Fitting a minibinder to an RNA polymerase sigma factor

How does a small protein hold on to a helical surface where aromatic and aliphatic side chains lie among amides and charges of both signs? It must cover the greasy parts without leaving polar groups stripped of water and unpaired. That is the problem posed by this site on an RNA polymerase sigma factor from Nitrospirota.

Target sequence: MAQPHGQVHGDGRLPTGRESDTAAFDRLYRENADRIYRFAQRLCGQDEDAQDLVQDTFLNAYRGLPQFRGEAQMSTWLYTIASRVCIRMRRRRKGQPERELSLEEFIPTSEGELRLQIPTEGLTPEQALENKQLRRALQQAIQKLPPKYRVVLVLRDMEDLSAREVGAIMGLNERAVKSRLHRARLFVRRELSARGMGKARRCTGTRSGS

The starting binder has 65 residues and meets the site with two helices: GKTEKEKEKDRVFAEIMASFHELDAKLQAEAKRKGWSEDEARRAMKALLKKHNDELEKRLKEVDQ

Here is the predicted structure of the unmutated complex.
Amino acid sequence: MAQPHGQVHGDGRLPTGRESDTAAFDRLYRENADRIYRFAQRLCGQDEDAQDLVQDTFLNAYRGLPQFRGEAQMSTWLYTIASRVCIRMRRRRKGQPERELSLEEFIPTSEGELRLQIPTEGLTPEQALENKQLRRALQQAIQKLPPKYRVVLVLRDMEDLSAREVGAIMGLNERAVKSRLHRARLFVRRELSARGMGKARRCTGTRSGS
Amino acid sequence: GKTEKEKEKDRVFAEIMASFHELDAKLQAEAKRKGWSEDEARRAMKALLKKHNDELEKRLKEVDQ
Repeated sequence: MAQPHGQVHGDGRLPTGRESDTAAFDRLYRENADRIYRFAQRLCGQDEDAQDLVQDTFLNAYRGLPQFRGEAQMSTWLYTIASRVCIRMRRRRKGQPERELSLEEFIPTSEGELRLQIPTEGLTPEQALENKQLRRALQQAIQKLPPKYRVVLVLRDMEDLSAREVGAIMGLNERAVKSRLHRARLFVRRELSARGMGKARRCTGTRSGS
Repeated sequence: GKTEKEKEKDRVFAEIMASFHELDAKLQAEAKRKGWSEDEARRAMKALLKKHNDELEKRLKEVDQ
């Protein structure tokens, strides 16, 4: 009666020194929960939706962890799960046709490289207030992006993942990532301009010069 | 060196996760015994995870005070 645990002995050959599935999940959760929650907030814009995305992400990770063994990039795997959940949830929730709508209908394709400028620490009180308004407007603009463009933008420009990393998450080569990102950036820039933020130094590419 | 707050957060995390795993094991046994559908089991697991995440957040916030 005290020996139902024989099924986990594993013969002692390969998994020696490896974590149990429960310990692996606990470490994955501990190390990534804040990162995934931040990501979800940026994707969803509302805390209730972000919490739901996080729950679905970690539930899927919990169920899928036995098949994930041996891979070193837990955060990339979690971003992949969260991205897929987000795309599936947004499509179903909007009730939109299953046909894909392209951003090309709304944004010129010939713009140079643009990069969103996200305010950092060290602001004066007045700059912090203006940046709060800018952050709110930016989040609203991001929410208008189709999900596949939104995920690329957030991963690259807000989570600071490389184009290669975003490509691995999205199943895209780097050229496709850069193209989608370029269009997402132009869309957001246009949305900010429409809200009167065009004169307030949003997306001031001259500072990054890159 | 971990601080006393960091040690307490570790204890809270370990306690909450141990509870989650224990209740998950009971949930899976119940689902098998009663023949729950995959959707029923998934909804129950999601609710269980949410409950423990909410409790973890609450407990960690109390430690930070």

Every gain, loss or tie in binding below, like every structure, is computed rather than measured. Each step mutates the current lead, the best design so far. Residues belong to the binder unless marked as the target's.

Step 1. Is K50Y, in helix 2, bad news for binding?

Prediction: Yes, very bad news. K50 lies against target Q55, whereas the tyrosine variant has no reliable placement on the target. A broad, rigid ring may not fit where a flexible lysine does. K50 stays.

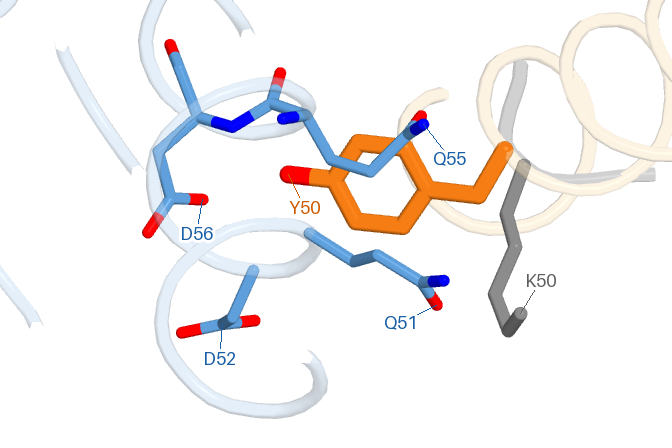
K50Y overlaid on the earlier pose near target Q51, D52, Q55 and D56, with the old side chain gray, the new one orange and target residues blue. Each close-up shows one of several predicted models, with close polar atoms joined by dashes; the text counts only contacts that most of the models share.

Step 2. True or false: with N53L in helix 2, the variant binds less tightly than the current lead.

Prediction: False; it binds more tightly. Asparagine's hydrogen bond to target Y29 gives way to leucine packing against that residue, and D54 gains a hydrogen bond to target Q55. The tyrosine ring seems to welcome a nonpolar neighbor. N53L is carried forward.

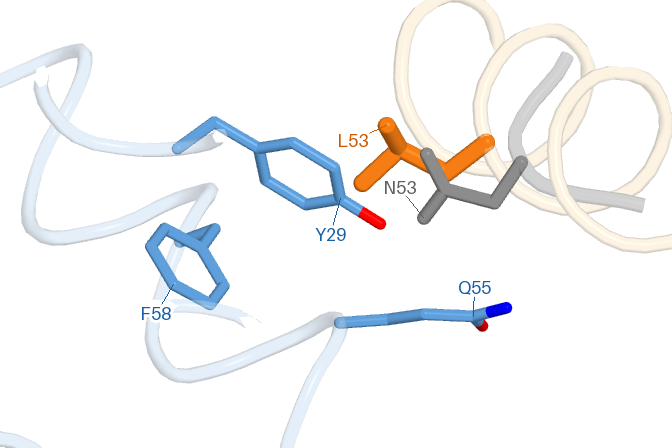
N53L beside target Y29, Q55 and F58.

Step 3. Can F13Y/M17F/R42Y out-bind the current lead?

Prediction: Yes, it can. In helix 1, F13 touches target D26, Y29 and R30, while Y13 here keeps only the arginine. F17 retains methionine's contacts with target F25 and D26 and adds target Y29. In helix 2, R42 presses against the like charge of target R63, whereas Y42 hydrogen-bonds to target D56 and N60 and rests on target L59. Elsewhere, H21 gains a hydrogen bond to target Y62, and D54 loses its bond to target Q55.

Relieved repulsion and wider aromatic packing could both help, but this step cannot apportion the credit. All three mutations enter the lead.

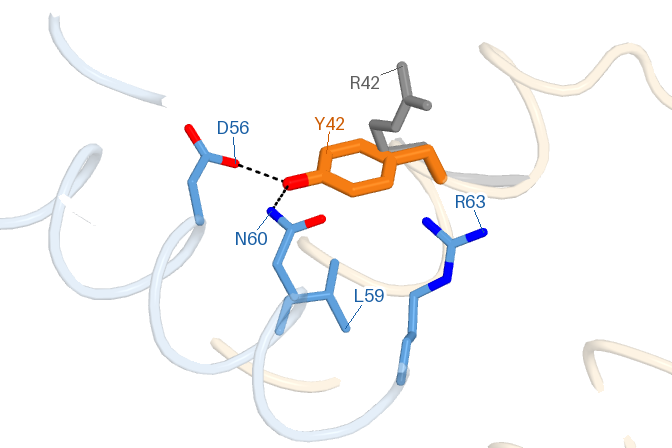
R42Y among target D56, L59, N60 and R63, with the old binder overlaid on the new pose.

Step 4. Does Y42K spell trouble for binding?

Prediction: Yes, binding weakens. Lysine gives up tyrosine's hydrogen bonds and packing, and puts a positive charge against target R63. The binder shifts: D54 regains its hydrogen bond, but H21 loses its bond to target Y62, and K46 loses its salt bridge to target D52 and its packing on target D56. An ill-suited charge apparently disturbs contacts well beyond its own. Y42 stays.

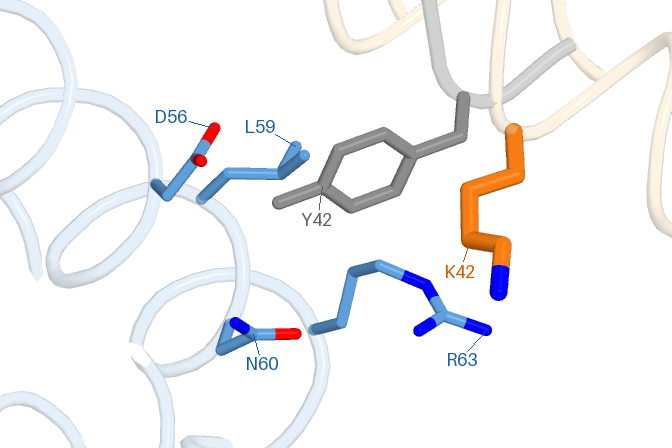
Y42K with target D56, L59, N60 and R63.

Step 5. True or false: H21S, in helix 1, loosens the binder's hold.

Prediction: False; the hold tightens. Histidine contacts target T22, F25 and Y62 and hydrogen-bonds to the last. Serine only grazes target T22 and Y62, and D24 stops packing against that tyrosine, though their hydrogen bond remains. These contacts do not explain the gain. H21S joins the lead.

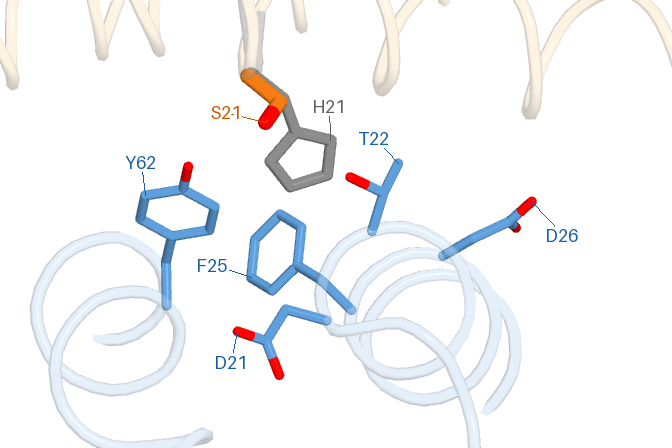
H21S near target D21, T22, F25, D26 and Y62.

Step 6. Can M45L, in helix 2, beat the current lead?

Prediction: No, it ties. Methionine spans target L59, Y62 and R63. Leucine misses the tyrosine, which D24 now leans on again. Either nonpolar side chain appears adequate, and the lead keeps M45.

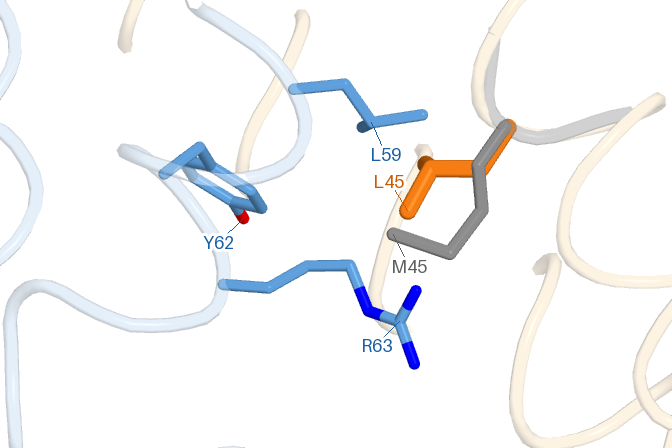
M45L beside target L59, Y62 and R63.

Step 7. Is Y13R/F17Y/D24E, all in helix 1, bad for binding?

Prediction: Yes, severely. In the current lead, Y13 lies against target Y29 and R30. R13 instead forms a salt bridge with target D26, close to the like charge of target R30. Y17 trades target Y29 for target T22, and E24 hardly reaches target Y62, the hydrogen-bond partner of D24. The salt bridge from D10 to target R30 also goes, as does the packing of M45 on target R63 and of L56 on target Y29. No single mutation can be blamed from this step alone, and none is kept.

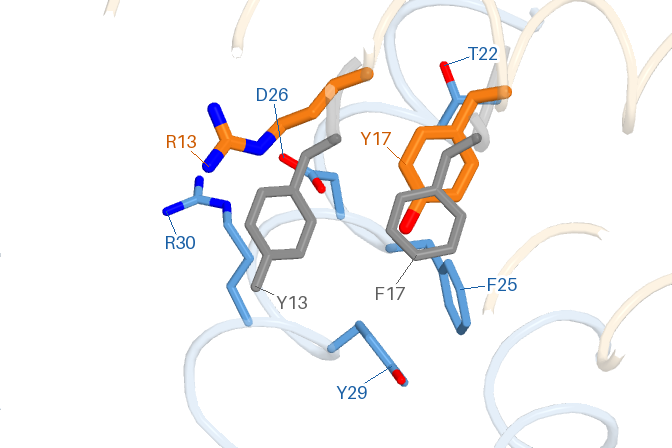
F17Y and Y13R with target T22, F25, D26, Y29 and R30.

Step 8. True or false: D10L, in helix 1, weakens binding.

Prediction: True, and greatly. D10 forms a salt bridge with target R30, which leucine cannot do, and no dependable bound arrangement emerges. The charge pair probably anchors this end of the helix. D10 stays.

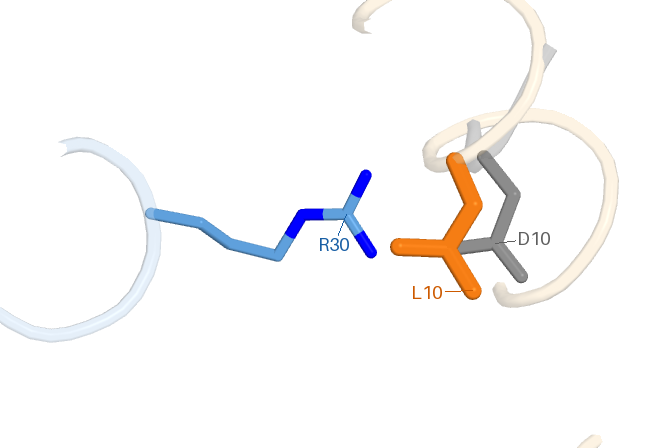
D10L superimposed on the earlier pose beside target R30.

Step 9. Can K46N, in helix 2, bind more tightly than the current lead?

Prediction: No, it falls far short. K46 pairs its charge with target D52 and D56 while its chain runs along target Q55, D56 and L59. Short, neutral asparagine is poorly equipped for either job, which may be why the variant's position is uncertain. K46 stays.

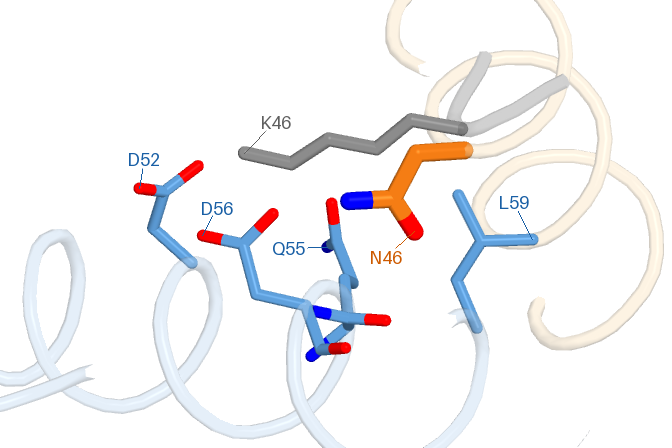
K46N overlaid on the earlier pose with target D52, Q55, D56 and L59.

Step 10. Is A14K, in helix 1, bad news for the binder?

Prediction: No, neither good nor bad. Both alanine and lysine merely brush target D26, and no salt bridge forms despite the opposite charges. The position seems peripheral, and A14 is retained.

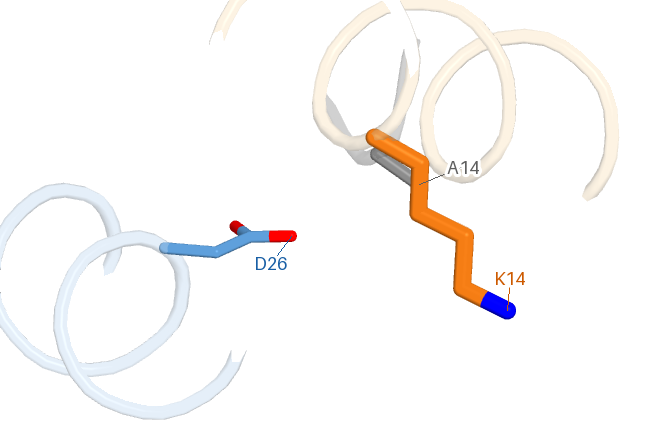
A14K near target D26.

Step 11. True or false: the F17E variant binds less tightly than the current lead.

Prediction: True, far less tightly. F17 nestles against target F25, D26 and Y29, while glutamate contacts only target T22. The binder shifts, breaking the salt bridge from D10 to target R30 and taking Y13 and L56 off target Y29. A carboxylate is probably unwelcome between aromatic rings and another acid. F17 stays.

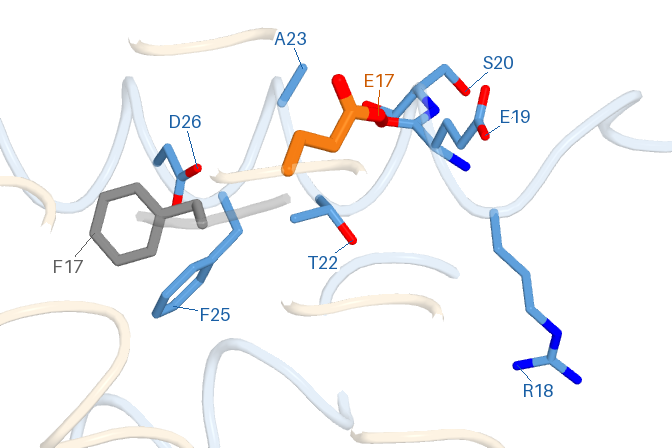
F17E with nearby target residues including T22, F25 and D26.

Step 12. Can D24E on its own out-bind the current lead?

Prediction: No, it trails badly. D24 hydrogen-bonds to target Y62, but the glutamate variant cannot be placed with confidence. Since the charge is unchanged, the extra methylene is the likely problem, perhaps pushing the carboxylate out of position. D24 stays.

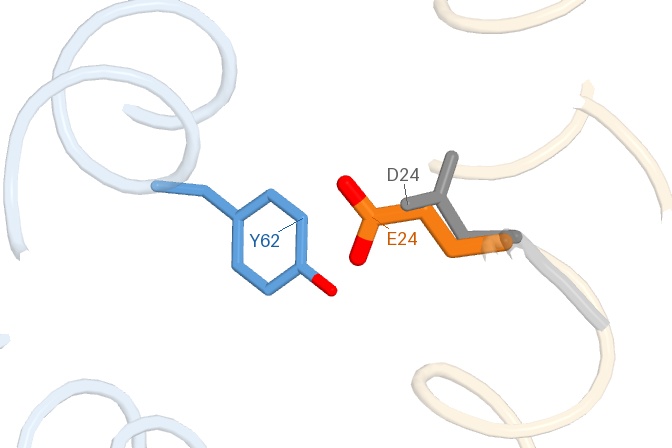
D24E superimposed on the earlier pose beside target Y62.

Step 13. Does Y13R alone hurt binding?

Prediction: Yes, a great deal. The ring that rests on target Y29 and R30 is gone, and no convincing complex results. Both phenylalanine and tyrosine are accommodated here, so lost aromatic packing and repulsion from target R30 are plausible causes. Y13 stays.

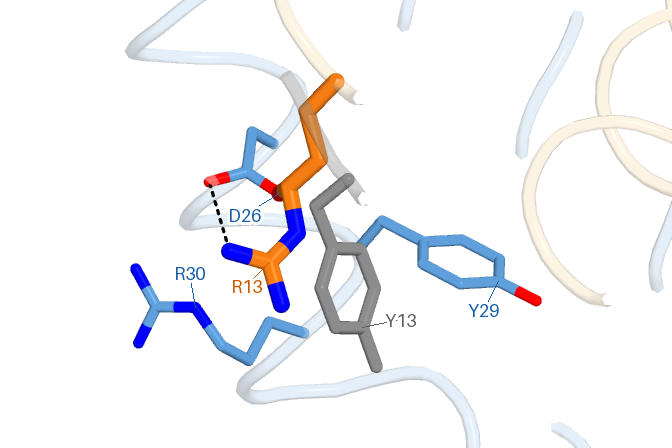
Y13R with target D26, Y29 and R30.

Step 14. True or false: F20K, in helix 1, makes a weaker binder.

Prediction: True, much weaker. F20 sits against target Y62, and with lysine the binding geometry is unresolved. A charged chain presumably cannot replace the contact between two rings. F20 stays.

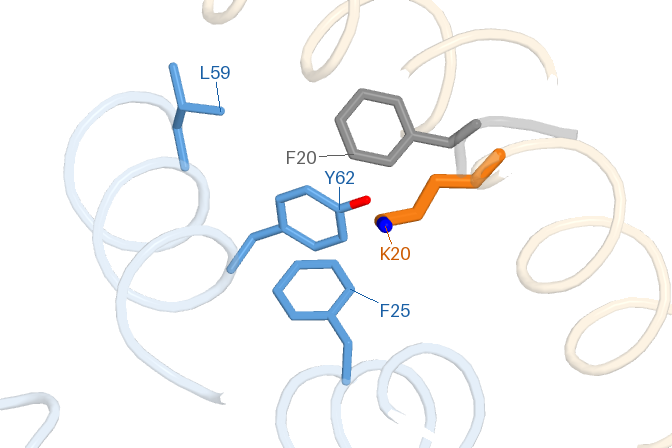
F20K overlaid on the earlier pose near target F25, L59 and Y62.

Step 15. Can A18M/S21P/L53P outdo the current lead?

Prediction: No, it falls far behind. In the lead, A18 skims target T22, S21 skims target T22 and Y62, and L53 rests on target Y29. The variant has no trustworthy pose to compare. A proline in each helix may disrupt backbone hydrogen bonding, although the three effects cannot be separated. None is kept.

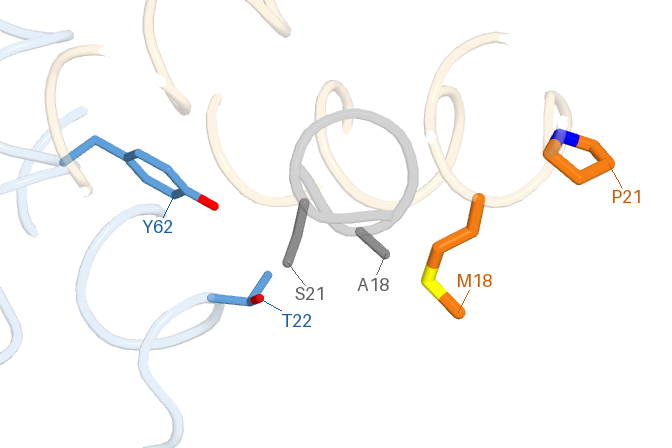
A18M and S21P superimposed on the earlier pose near target T22 and Y62.

Step 16. Is Y42R, a return to the starting residue, bad news for binding?

Prediction: Yes, very. Without the tyrosine that hydrogen-bonds to target D56 and N60 and covers target L59, the variant finds no well-defined placement. This isolates one mutation from step 3 and supports the value of Y42 in the current lead. As with lysine, repulsion from target R63 may contribute. Y42 stays.

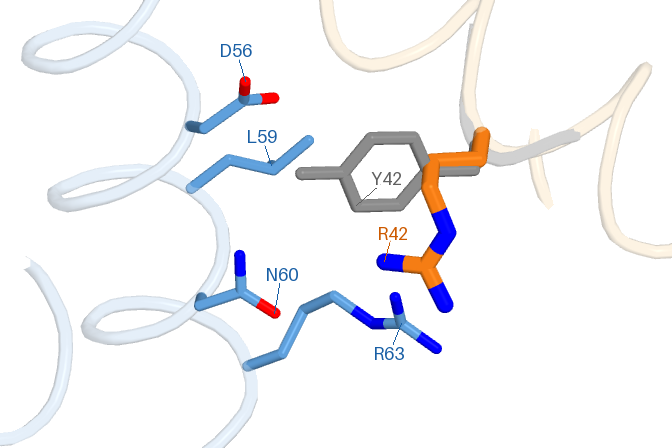
Y42R overlaid on the earlier pose with target D56, L59, N60 and R63.

The best design overall is the lead from step 5, F13Y/M17F/H21S/R42Y/N53L, predicted to bind far better than the start through a confidently modelled interface: GKTEKEKEKDRVYAEIFASFSELDAKLQAEAKRKGWSEDEAYRAMKALLKKHLDELEKRLKEVDQ

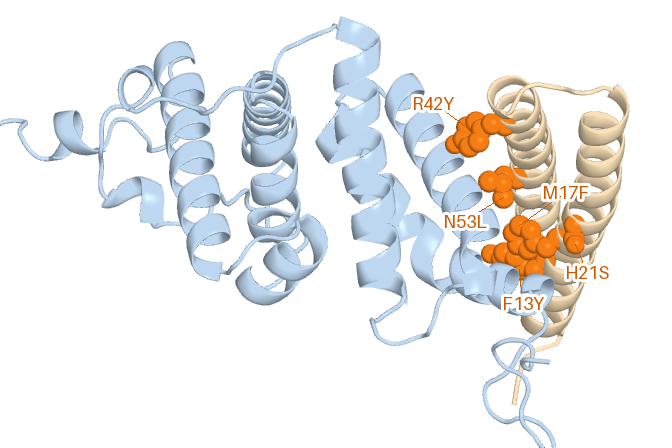
The final complex, with the target pale blue, the binder pale orange and side chains that differ from the start as orange spheres.

What, then, does this target want? On helix 1, the predictions favor aromatic rings at 13, 17 and 20, covering target F25, Y29, R30 and Y62. Acids flank them: D10 for target R30, and aspartate rather than glutamate at 24 for target Y62. Serine is preferred to histidine at 21.

On helix 2, they favor tyrosine at 42 for target D56 and N60, lysine at 46 for target D52 and D56, lysine over tyrosine at 50, and leucine at 53 against target Y29. Methionine or leucine serves at 45, while L49 and L56, never varied, add nonpolar packing. The predictions disfavor positive charge at 13, 20 or 42, an acid at 17, removal of the charges at 10 or 46 and, less certainly, proline within the helices.